Designing a minibinder against a VanZ like family protein

This site on a VanZ like family protein from Paenibacillaceae poses two chemical problems at once. Its helices display oily and aromatic side chains that a binder must cover closely, while its loops offer charges and bare backbone groups that need polar partners once water is pushed aside. The binder facing this surface is a helical miniprotein of 77 residues.

Target sequence: MNQTNRRRILRFVPAAVWMAVIFGFSSRTGDEMNTMLPFFQKFLPNMASFDWGHFLAYFLLAAALDYGIGAKGDRILYKLMIIIACGVYGVTDEFHQSFVGGRMTDPMDIRNDMIGAAIWVILVSFPILKKRWRKVAP

Starting binder sequence: DFFFNFFAFFFAGGKQIQFLQAAQKARKKIRKAKSPRRAYRLLARRLLRFARRKGYTGTRSIRIYVRRYVLRRYGSF

Predicted complex (target, then binder):
Amino acid sequence: MNQTNRRRILRFVPAAVWMAVIFGFSSRTGDEMNTMLPFFQKFLPNMASFDWGHFLAYFLLAAALDYGIGAKGDRILYKLMIIIACGVYGVTDEFHQSFVGGRMTDPMDIRNDMIGAAIWVILVSFPILKKRWRKVAP
Amino acid sequence: DFFFNFFAFFFAGGKQIQFLQAAQKARKKIRKAKSPRRAYRLLARRLLRFARRKGYTGTRSIRIYVRRYVLRRYGSF
């Protein structure tokens, strides 16, 4: 594998790391998460009213995938590929969670995953944000 | 482990938190159950009803959770 191909592959390391982190989060059982419930009930009591975690996690995954793709990510085809990739990963994550005790699964999670990814690709479609982003991810 | 549990909770979403809260309440209400089979039946019924009411699909994960809880509390099932 030549130097140029190696650098292209290494740009996907942040996405691979975040996918592993998501997998690690999804591997936590209800019992393990239960240890944190008193803290969140005391300090962040309104978290139960909004299902924002999947939006944020997959917004960040979309950003990491966009970083790996680089400037080609400005093309609509690649924006669609990012959203679909996030949806596919979301399905595999949901399936994995079905075997983790105390974890709730919900088909609407995959919709939320894809919306989070869509928010990213829409934001970097605005000319000002696109310009700033491509300085970081040429 | 605490960082993973904290962020796993943080990213789990509202429905997962609602489930953990419902499980906490259900465990308190069945604390007086005299047998592991009765505890399993009561806890599973409550949590599966919660999931159905909310449109959630985690029935296997609920049964795993309840089975482990009963084993820990009663030592056998």

All structures and outcomes here are computed, not measured, with each change judged from a prediction of the interface. Each variant is made from the working design, meaning the best so far, and is compared with it. Changed residues always belong to the binder, and the partners they touch belong to the target.

1. Q24E+Y56D. Binder Gln24 only grazes target Leu37 and Gln41, while Tyr56, in a binder loop, rests on Met104 and Asp106. With these changes, the binder is predicted to bind about as strongly, so the working design stays. Glu24 brushes Leu37, and Asp56 keeps Met104 while hydrogen bonding to Thr105. The new bonds may be offset by losses, including the salt bridge from binder Lys15 to target Asp51.

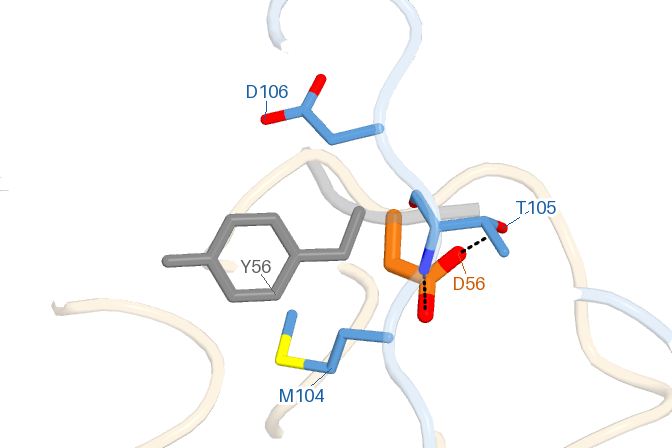
Y56D is shown near target Met104, Thr105 and Asp106, with the old side chain gray, the new one orange and target residues blue. The close-ups each come from a single predicted structure, whose polar contacts are dashed; the text counts only contacts that most of the models share.

2. Y65N. Tyr65, on binder helix 4, lies against target Asp31 and Gly102. Grafting this change onto the working design loosens its predicted grip, and it is dropped. Asn65 touches Gly101 and hydrogen bonds to the Gly102 backbone but no longer reaches Asp31. The ring's ability to span two stretches of the target seems worth more than the added bond.

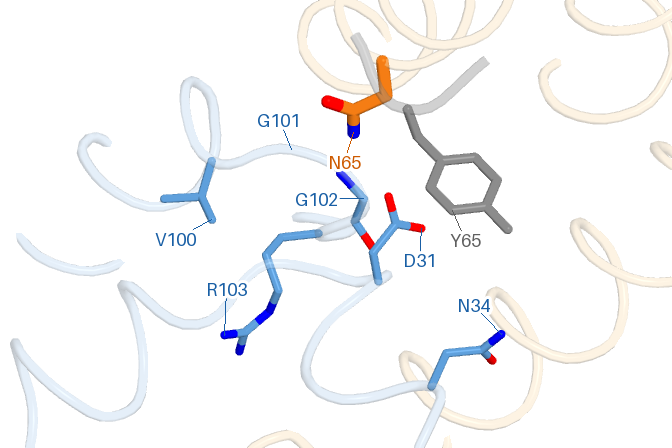
Y65N is shown beside target Asp31, Gly101 and Gly102.

3. F19W+Y65H. Phe19, on binder helix 2, covers target Gly102 and Met104, and Tyr65 meets Asp31 and Gly102. The computed verdict is strongly destabilizing for binding, and neither change is kept. No reliable bound arrangement emerges, so contacts cannot explain the result. Tryptophan may crowd the loop, or histidine may be a poor substitute for tyrosine.

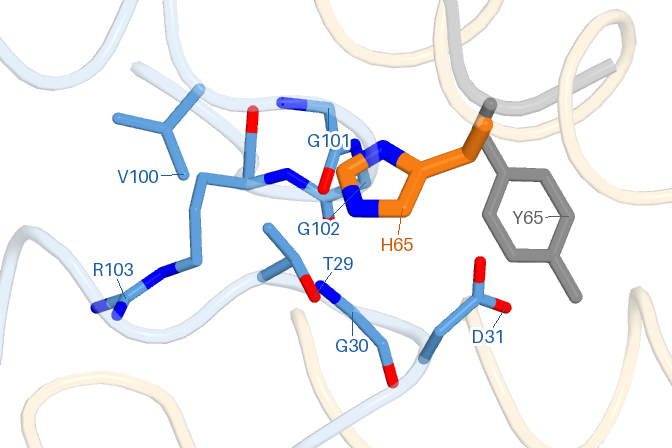
Y65H is laid onto the earlier design's pose near target Asp31 and Gly102.

4. R60Q. Arg60, on helix 4, hydrogen bonds to target Ser98 and leans on Phe99. Judged against the working design, this variant's predicted hold is neither firmer nor looser, so arginine stays. Gln60 keeps the Phe99 contact without the hydrogen bond, suggesting that neither that bond nor the positive charge contributes much.

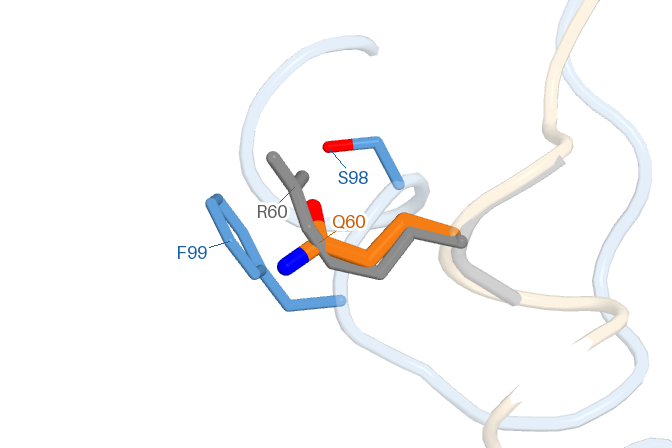
R60Q is shown with target Ser98 and Phe99.

5. Q24N+K29A. Both positions lie on helix 2, where Gln24 skims target Leu37 and Gln41 and Lys29 has no lasting partner. Edited this way, the binder is expected to bind more strongly, and both changes enter the working design. Asn24 hydrogen bonds to target Asn34, which binder Leu20 now touches too, while Ala29 stays off the interface. The shorter amide plausibly sits better for this bond, though the two changes cannot be credited separately.

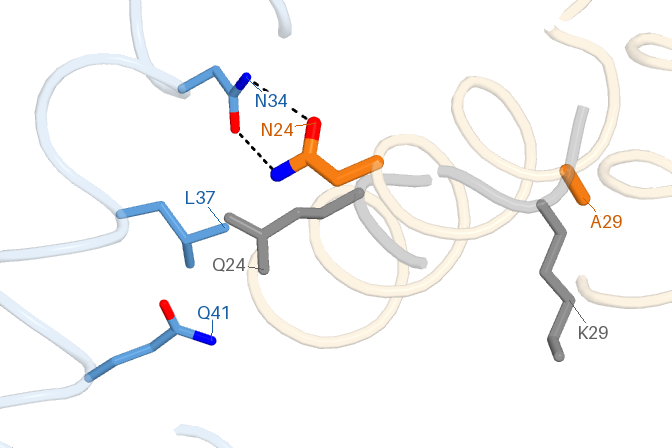
Q24N+K29A is shown with target Asn34, Leu37 and Gln41.

6. F11Q+I62F. Phe11, on helix 1, nestles among target Trp18, Phe25, Gly53, Leu56 and Ala57, and Ile62, on helix 4, touches Met104. Adding the pair loosens the modelled grip, and it is set aside. Phe62 still meets Met104, but Gln11 retains only Phe25. Lost hydrophobic packing at position 11 is a likely cause, although the extra bulk at 62 may contribute.

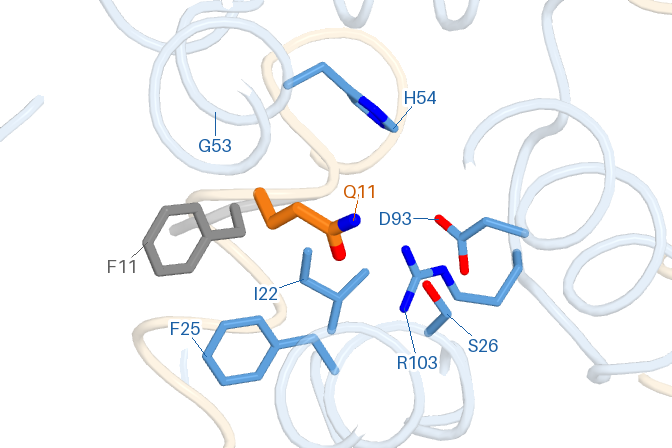
F11Q is shown among target Ile22, Phe25, Gly53 and Asp93.

7. A8I. Ala8, on helix 1, sits against target Phe25 and Arg28. The prediction is neutral for binding, and alanine remains. Ile8 keeps both partners and adds Met33, but binder Phe10 loses target Phe40 and binder Phe11 loses Leu56. The larger side chain seems to redistribute packing along the helix without improving it.

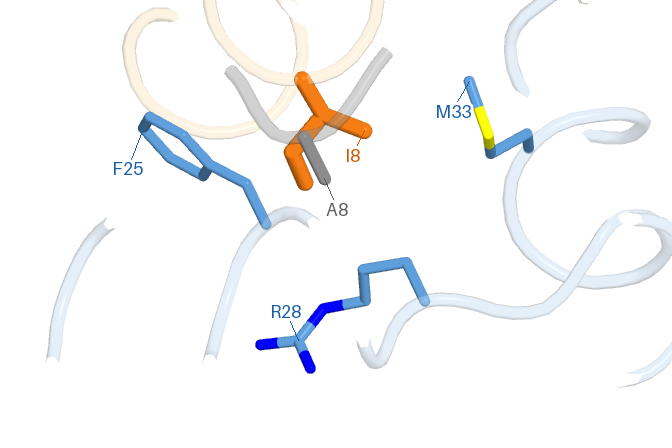
A8I is shown against target Phe25, Arg28 and Met33.

8. F11W+K15Y. Phe11 occupies the patch around target Phe25, while Lys15, on helix 2, forms salt bridges with Asp51 and Asp109. Compared with the working design, the variant's predicted hold is far looser, and it is discarded. Its position on the target is uncertain. Removing a positive charge from an acidic patch could be costly, as could forcing in a larger ring at position 11.

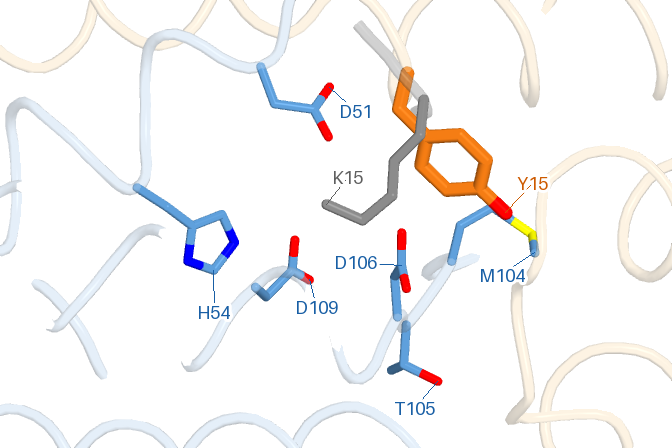
K15Y is laid onto the earlier design's pose near target Asp51, Asp106 and Asp109.

9. L20F. Leu20, on helix 2, fits against target Gly30, Met33 and Asn34. With phenylalanine here, the binder is predicted to bind less strongly, so leucine stays. Phe20 keeps those partners and adds Leu37, while a backbone hydrogen bond between binder Ser61 and target Ser98 disappears. The ring may nudge the binder out of register, gaining local contact at a cost elsewhere.

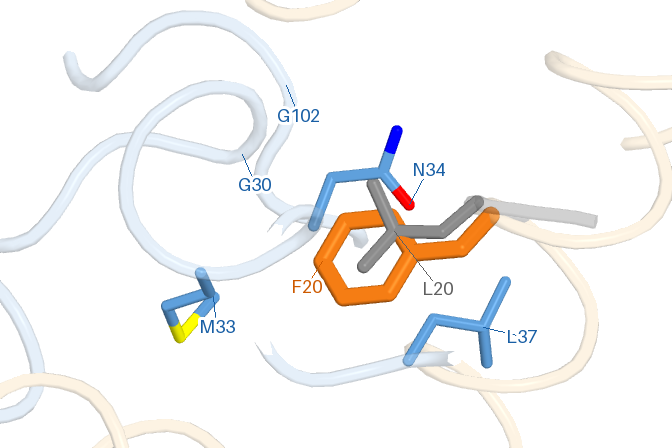
L20F is shown with target Gly30, Met33, Asn34 and Leu37.

10. I62L+Y65H. On helix 4, Ile62 touches target Met104 and Tyr65 spans Asp31 and Gly102. Grafting both changes onto the working design greatly loosens its computed grip, and neither is retained. Leu62 has no steady partner, His65 touches only Gly101, and binder Lys15 loses Met104 and Thr105. Support for the target loop appears to weaken at several points, and either change could be responsible.

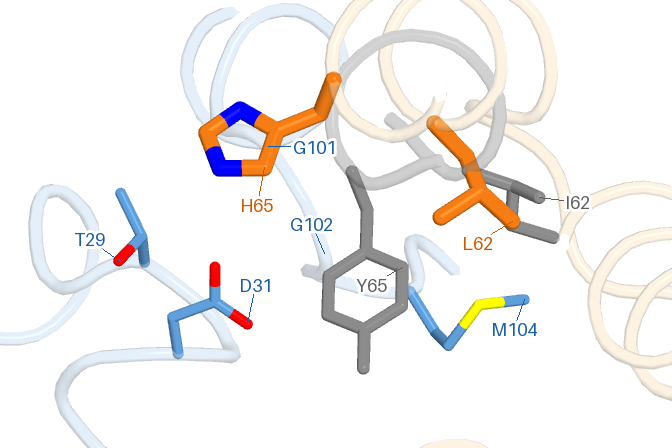
I62L+Y65H is shown near target Asp31, Gly101, Gly102 and Met104.

11. I17M. Ile17, on helix 2, contacts target Met47 and Ala48. The computed verdict is stabilizing for binding, and the change joins the working design. Met17 keeps both partners and also reaches Leu37, Phe40 and Gln41. Its longer, unbranched side chain probably bends into hydrophobic space that isoleucine cannot fill.

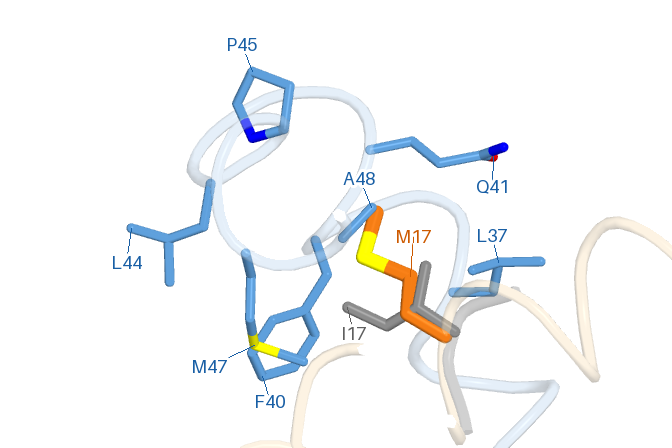
I17M is shown among target Leu37, Phe40, Gln41, Met47 and Ala48.

12. Y65R. Tyr65 rests on target Gly102 and the acidic Asp31. Judged against the working design, the variant's modelled hold is much looser, and tyrosine stays. No dependable placement is found, so there is no evidence of a salt bridge to Asp31. As with asparagine and histidine, the likely difficulty is replacing the broad, flat surface of tyrosine.

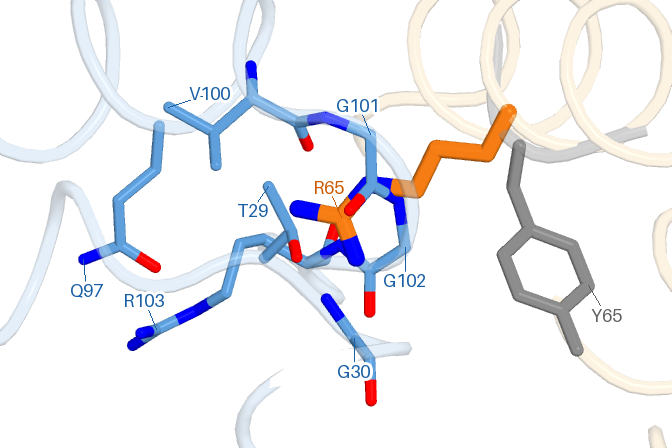
Y65R is laid onto the earlier design's pose near target Gly101, Gly102 and Arg103.

13. F19R. Phe19 lies over target Gly102 and Met104. With this change, the binder is expected to bind far less strongly, so it is not adopted. The complex is too uncertain to read new contacts from. A glycine and a methionine plausibly favor a nonpolar ring, since they offer little compensation for burying a charge.

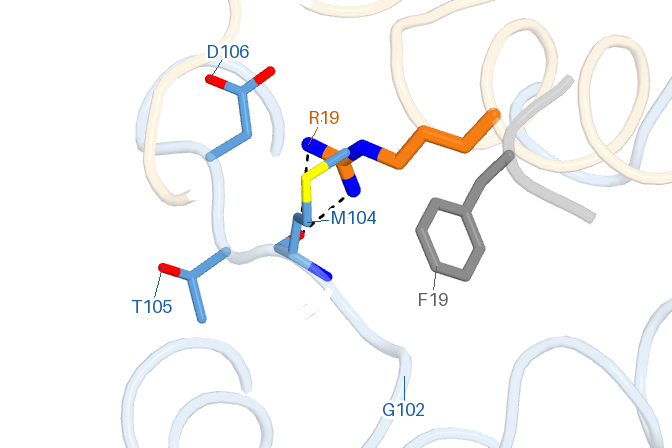
F19R is shown with target Gly102, Met104, Thr105 and Asp106.

14. Q16Y. Gln16, on helix 2, touches target Met33 and Arg103 and hydrogen bonds to the backbone of Gly102 and Met104. Placing tyrosine here sharply loosens the predicted grip, and glutamine remains. The variant has no well-defined binding geometry. A rigid ring probably cannot fit this space and reproduce the amide's bonds to the loop.

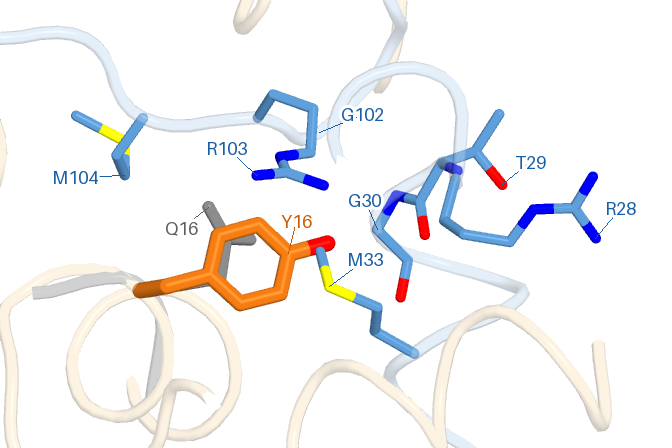
Q16Y is laid onto the earlier design's pose among target Met33, Gly102, Arg103 and Met104.

15. F11Y. Phe11 contacts target Trp18, Phe25, Gly53, Leu56 and Ala57. The prediction is stabilizing for binding, and the change is carried forward. Tyr11 keeps Phe25 and Ala57, trades the other partners for Ile22, His54 and Tyr58, and hydrogen bonds to Tyr58 and Asp93. Aromatic packing combined with a well-placed hydroxyl likely explains the gain, which comes even though binder Lys15 loses its salt bridge to target Asp51.

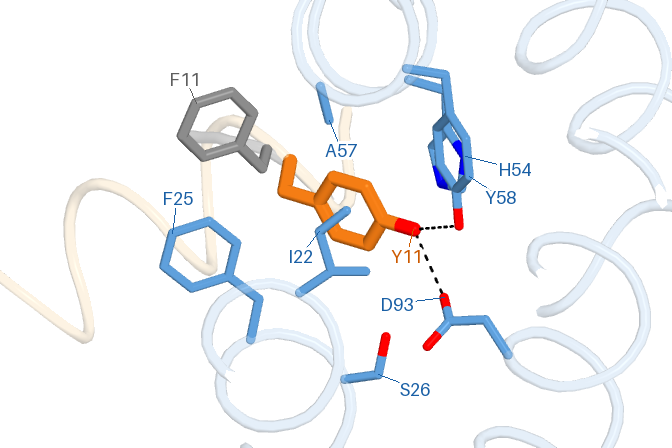
F11Y is shown among target Phe25, His54, Tyr58 and Asp93.

16. G14A+R72P. Gly14, on helix 2, hydrogen bonds through its backbone to target Asp51, and Arg72, on helix 4, forms a salt bridge with Asp31. Beside the working design, this variant's computed hold is far looser, and the pair is dropped. No trustworthy complex is available to show why. Alanine's methyl may obstruct a close approach, while proline removes a charge and tends to disrupt helices.

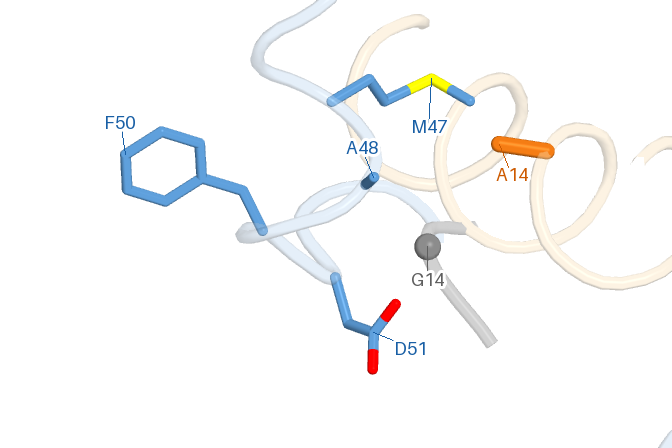
G14A is laid onto the earlier design's pose near target Phe50 and Asp51.

17. L20Y+Q21V. Leu20 meets target Gly30, Met33 and Asn34, and its neighbor Gln21 touches Leu37. So edited, the binder is predicted to bind much less strongly, and both changes are left behind. Tyr20 keeps the old partners and joins Val21 on Leu37, but binder Thr57 loses target Pro107 and binder Tyr65 loses Asp31. As with L20F, a ring may disturb distant contacts, though valine's weak preference for helices could also matter.

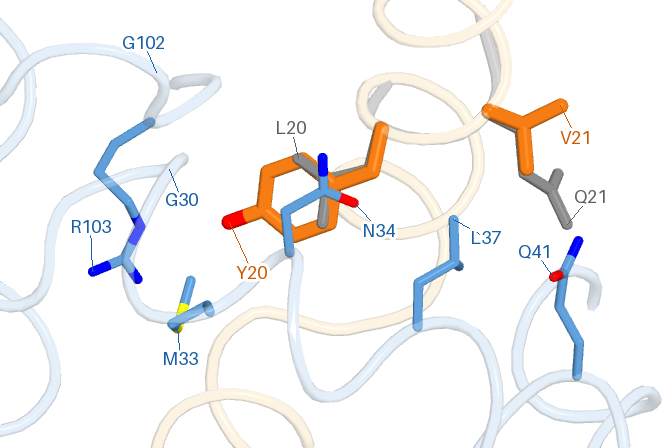
L20Y+Q21V is shown with target Gly30, Met33, Asn34 and Leu37.

18. Q16R. Gln16 bonds to the backbone of target Gly102 and Met104, alongside Arg103. Grafting in arginine greatly loosens the modelled grip, so the working design stands. Arg16 keeps the Met104 bond, gains salt bridges to Glu94 and Asp109, and hydrogen bonds to Gln97. However, it loses the Gly102 bond and brings its positive charge close to target Arg103, costs that apparently outweigh the new pairings.

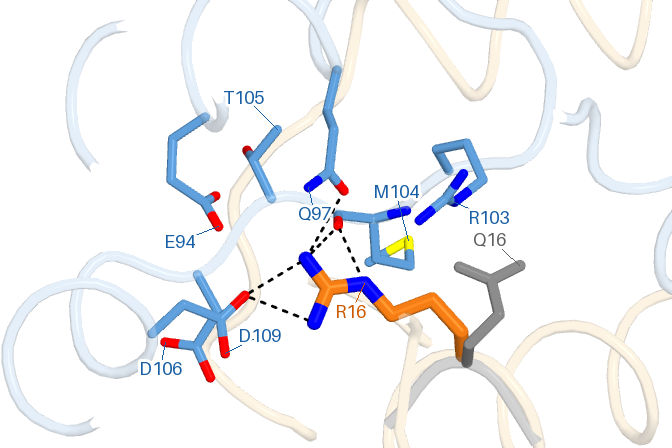
Q16R is shown among target Glu94, Gln97, Arg103 and Asp109.

19. F9I+G14M. Phe9, on helix 1, is surrounded by target Met33, Met36, Leu37, Phe40 and Met47, and the Gly14 backbone bonds to Asp51. The computed verdict is strongly destabilizing for binding, and neither change is kept. New contacts cannot be assigned with confidence. Isoleucine may underfill the oily patch, or methionine may find no room where glycine sits.

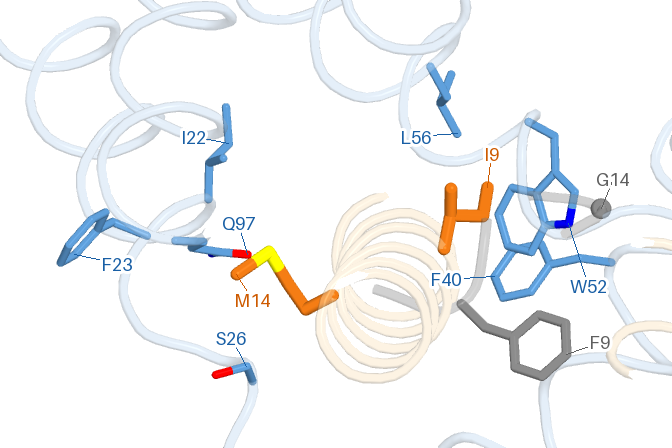
F9I+G14M is shown with target Ile22, Phe23, Phe40 and Trp52.

The best design overall carries F11Y+I17M+Q24N+K29A. It is predicted to bind far better than the starting design, and its interface is modelled with confidence.

Final binder sequence: DFFFNFFAFFYAGGKQMQFLQAANKARKAIRKAKSPRRAYRLLARRLLRFARRKGYTGTRSIRIYVRRYVLRRYGSF

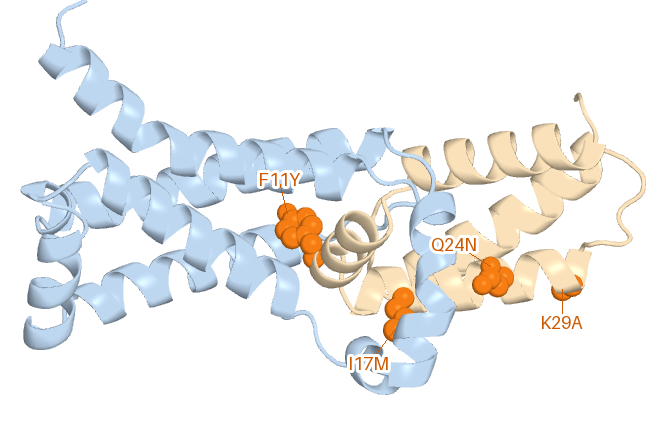
The whole final complex shows the target in pale blue and the binder in pale orange, with side chains that differ from the start as orange spheres.

On the target's helices, the predictions favor hydrophobic side chains matched to the available space. Binder helix 1 supplies an aromatic face, with Phe9 in the methionine-rich patch and a tyrosine at position 11 that both packs and reaches target Tyr58 and Asp93. On helix 2, position 17 favors flexible methionine, and position 20 favors leucine over a ring. Binder Asn24 offers a short polar partner to target Asn34, although its benefit is seen only together with K29A.

Around the target loop from Gly101 to Asp106, the predictions favor a neutral glutamine at binder position 16 to bond with the backbone, and the rings of binder Phe19 and Tyr65 to lie against it. Binder Thr57 and Ser61 add backbone hydrogen bonds. Binder Phe9, Gly14, Lys15, Ile62 and Arg72 are prudent to keep, though the evidence for each comes from paired changes, while positions 8, 56 and 60 appear more tolerant.

The predictions argue against arginine at binder positions 16, 19 and 65, aromatic bulk at 16 and 20, and a small polar replacement for Tyr65. They favor added contacts where these fill open space or satisfy a polar group while leaving the fit against the target loop intact.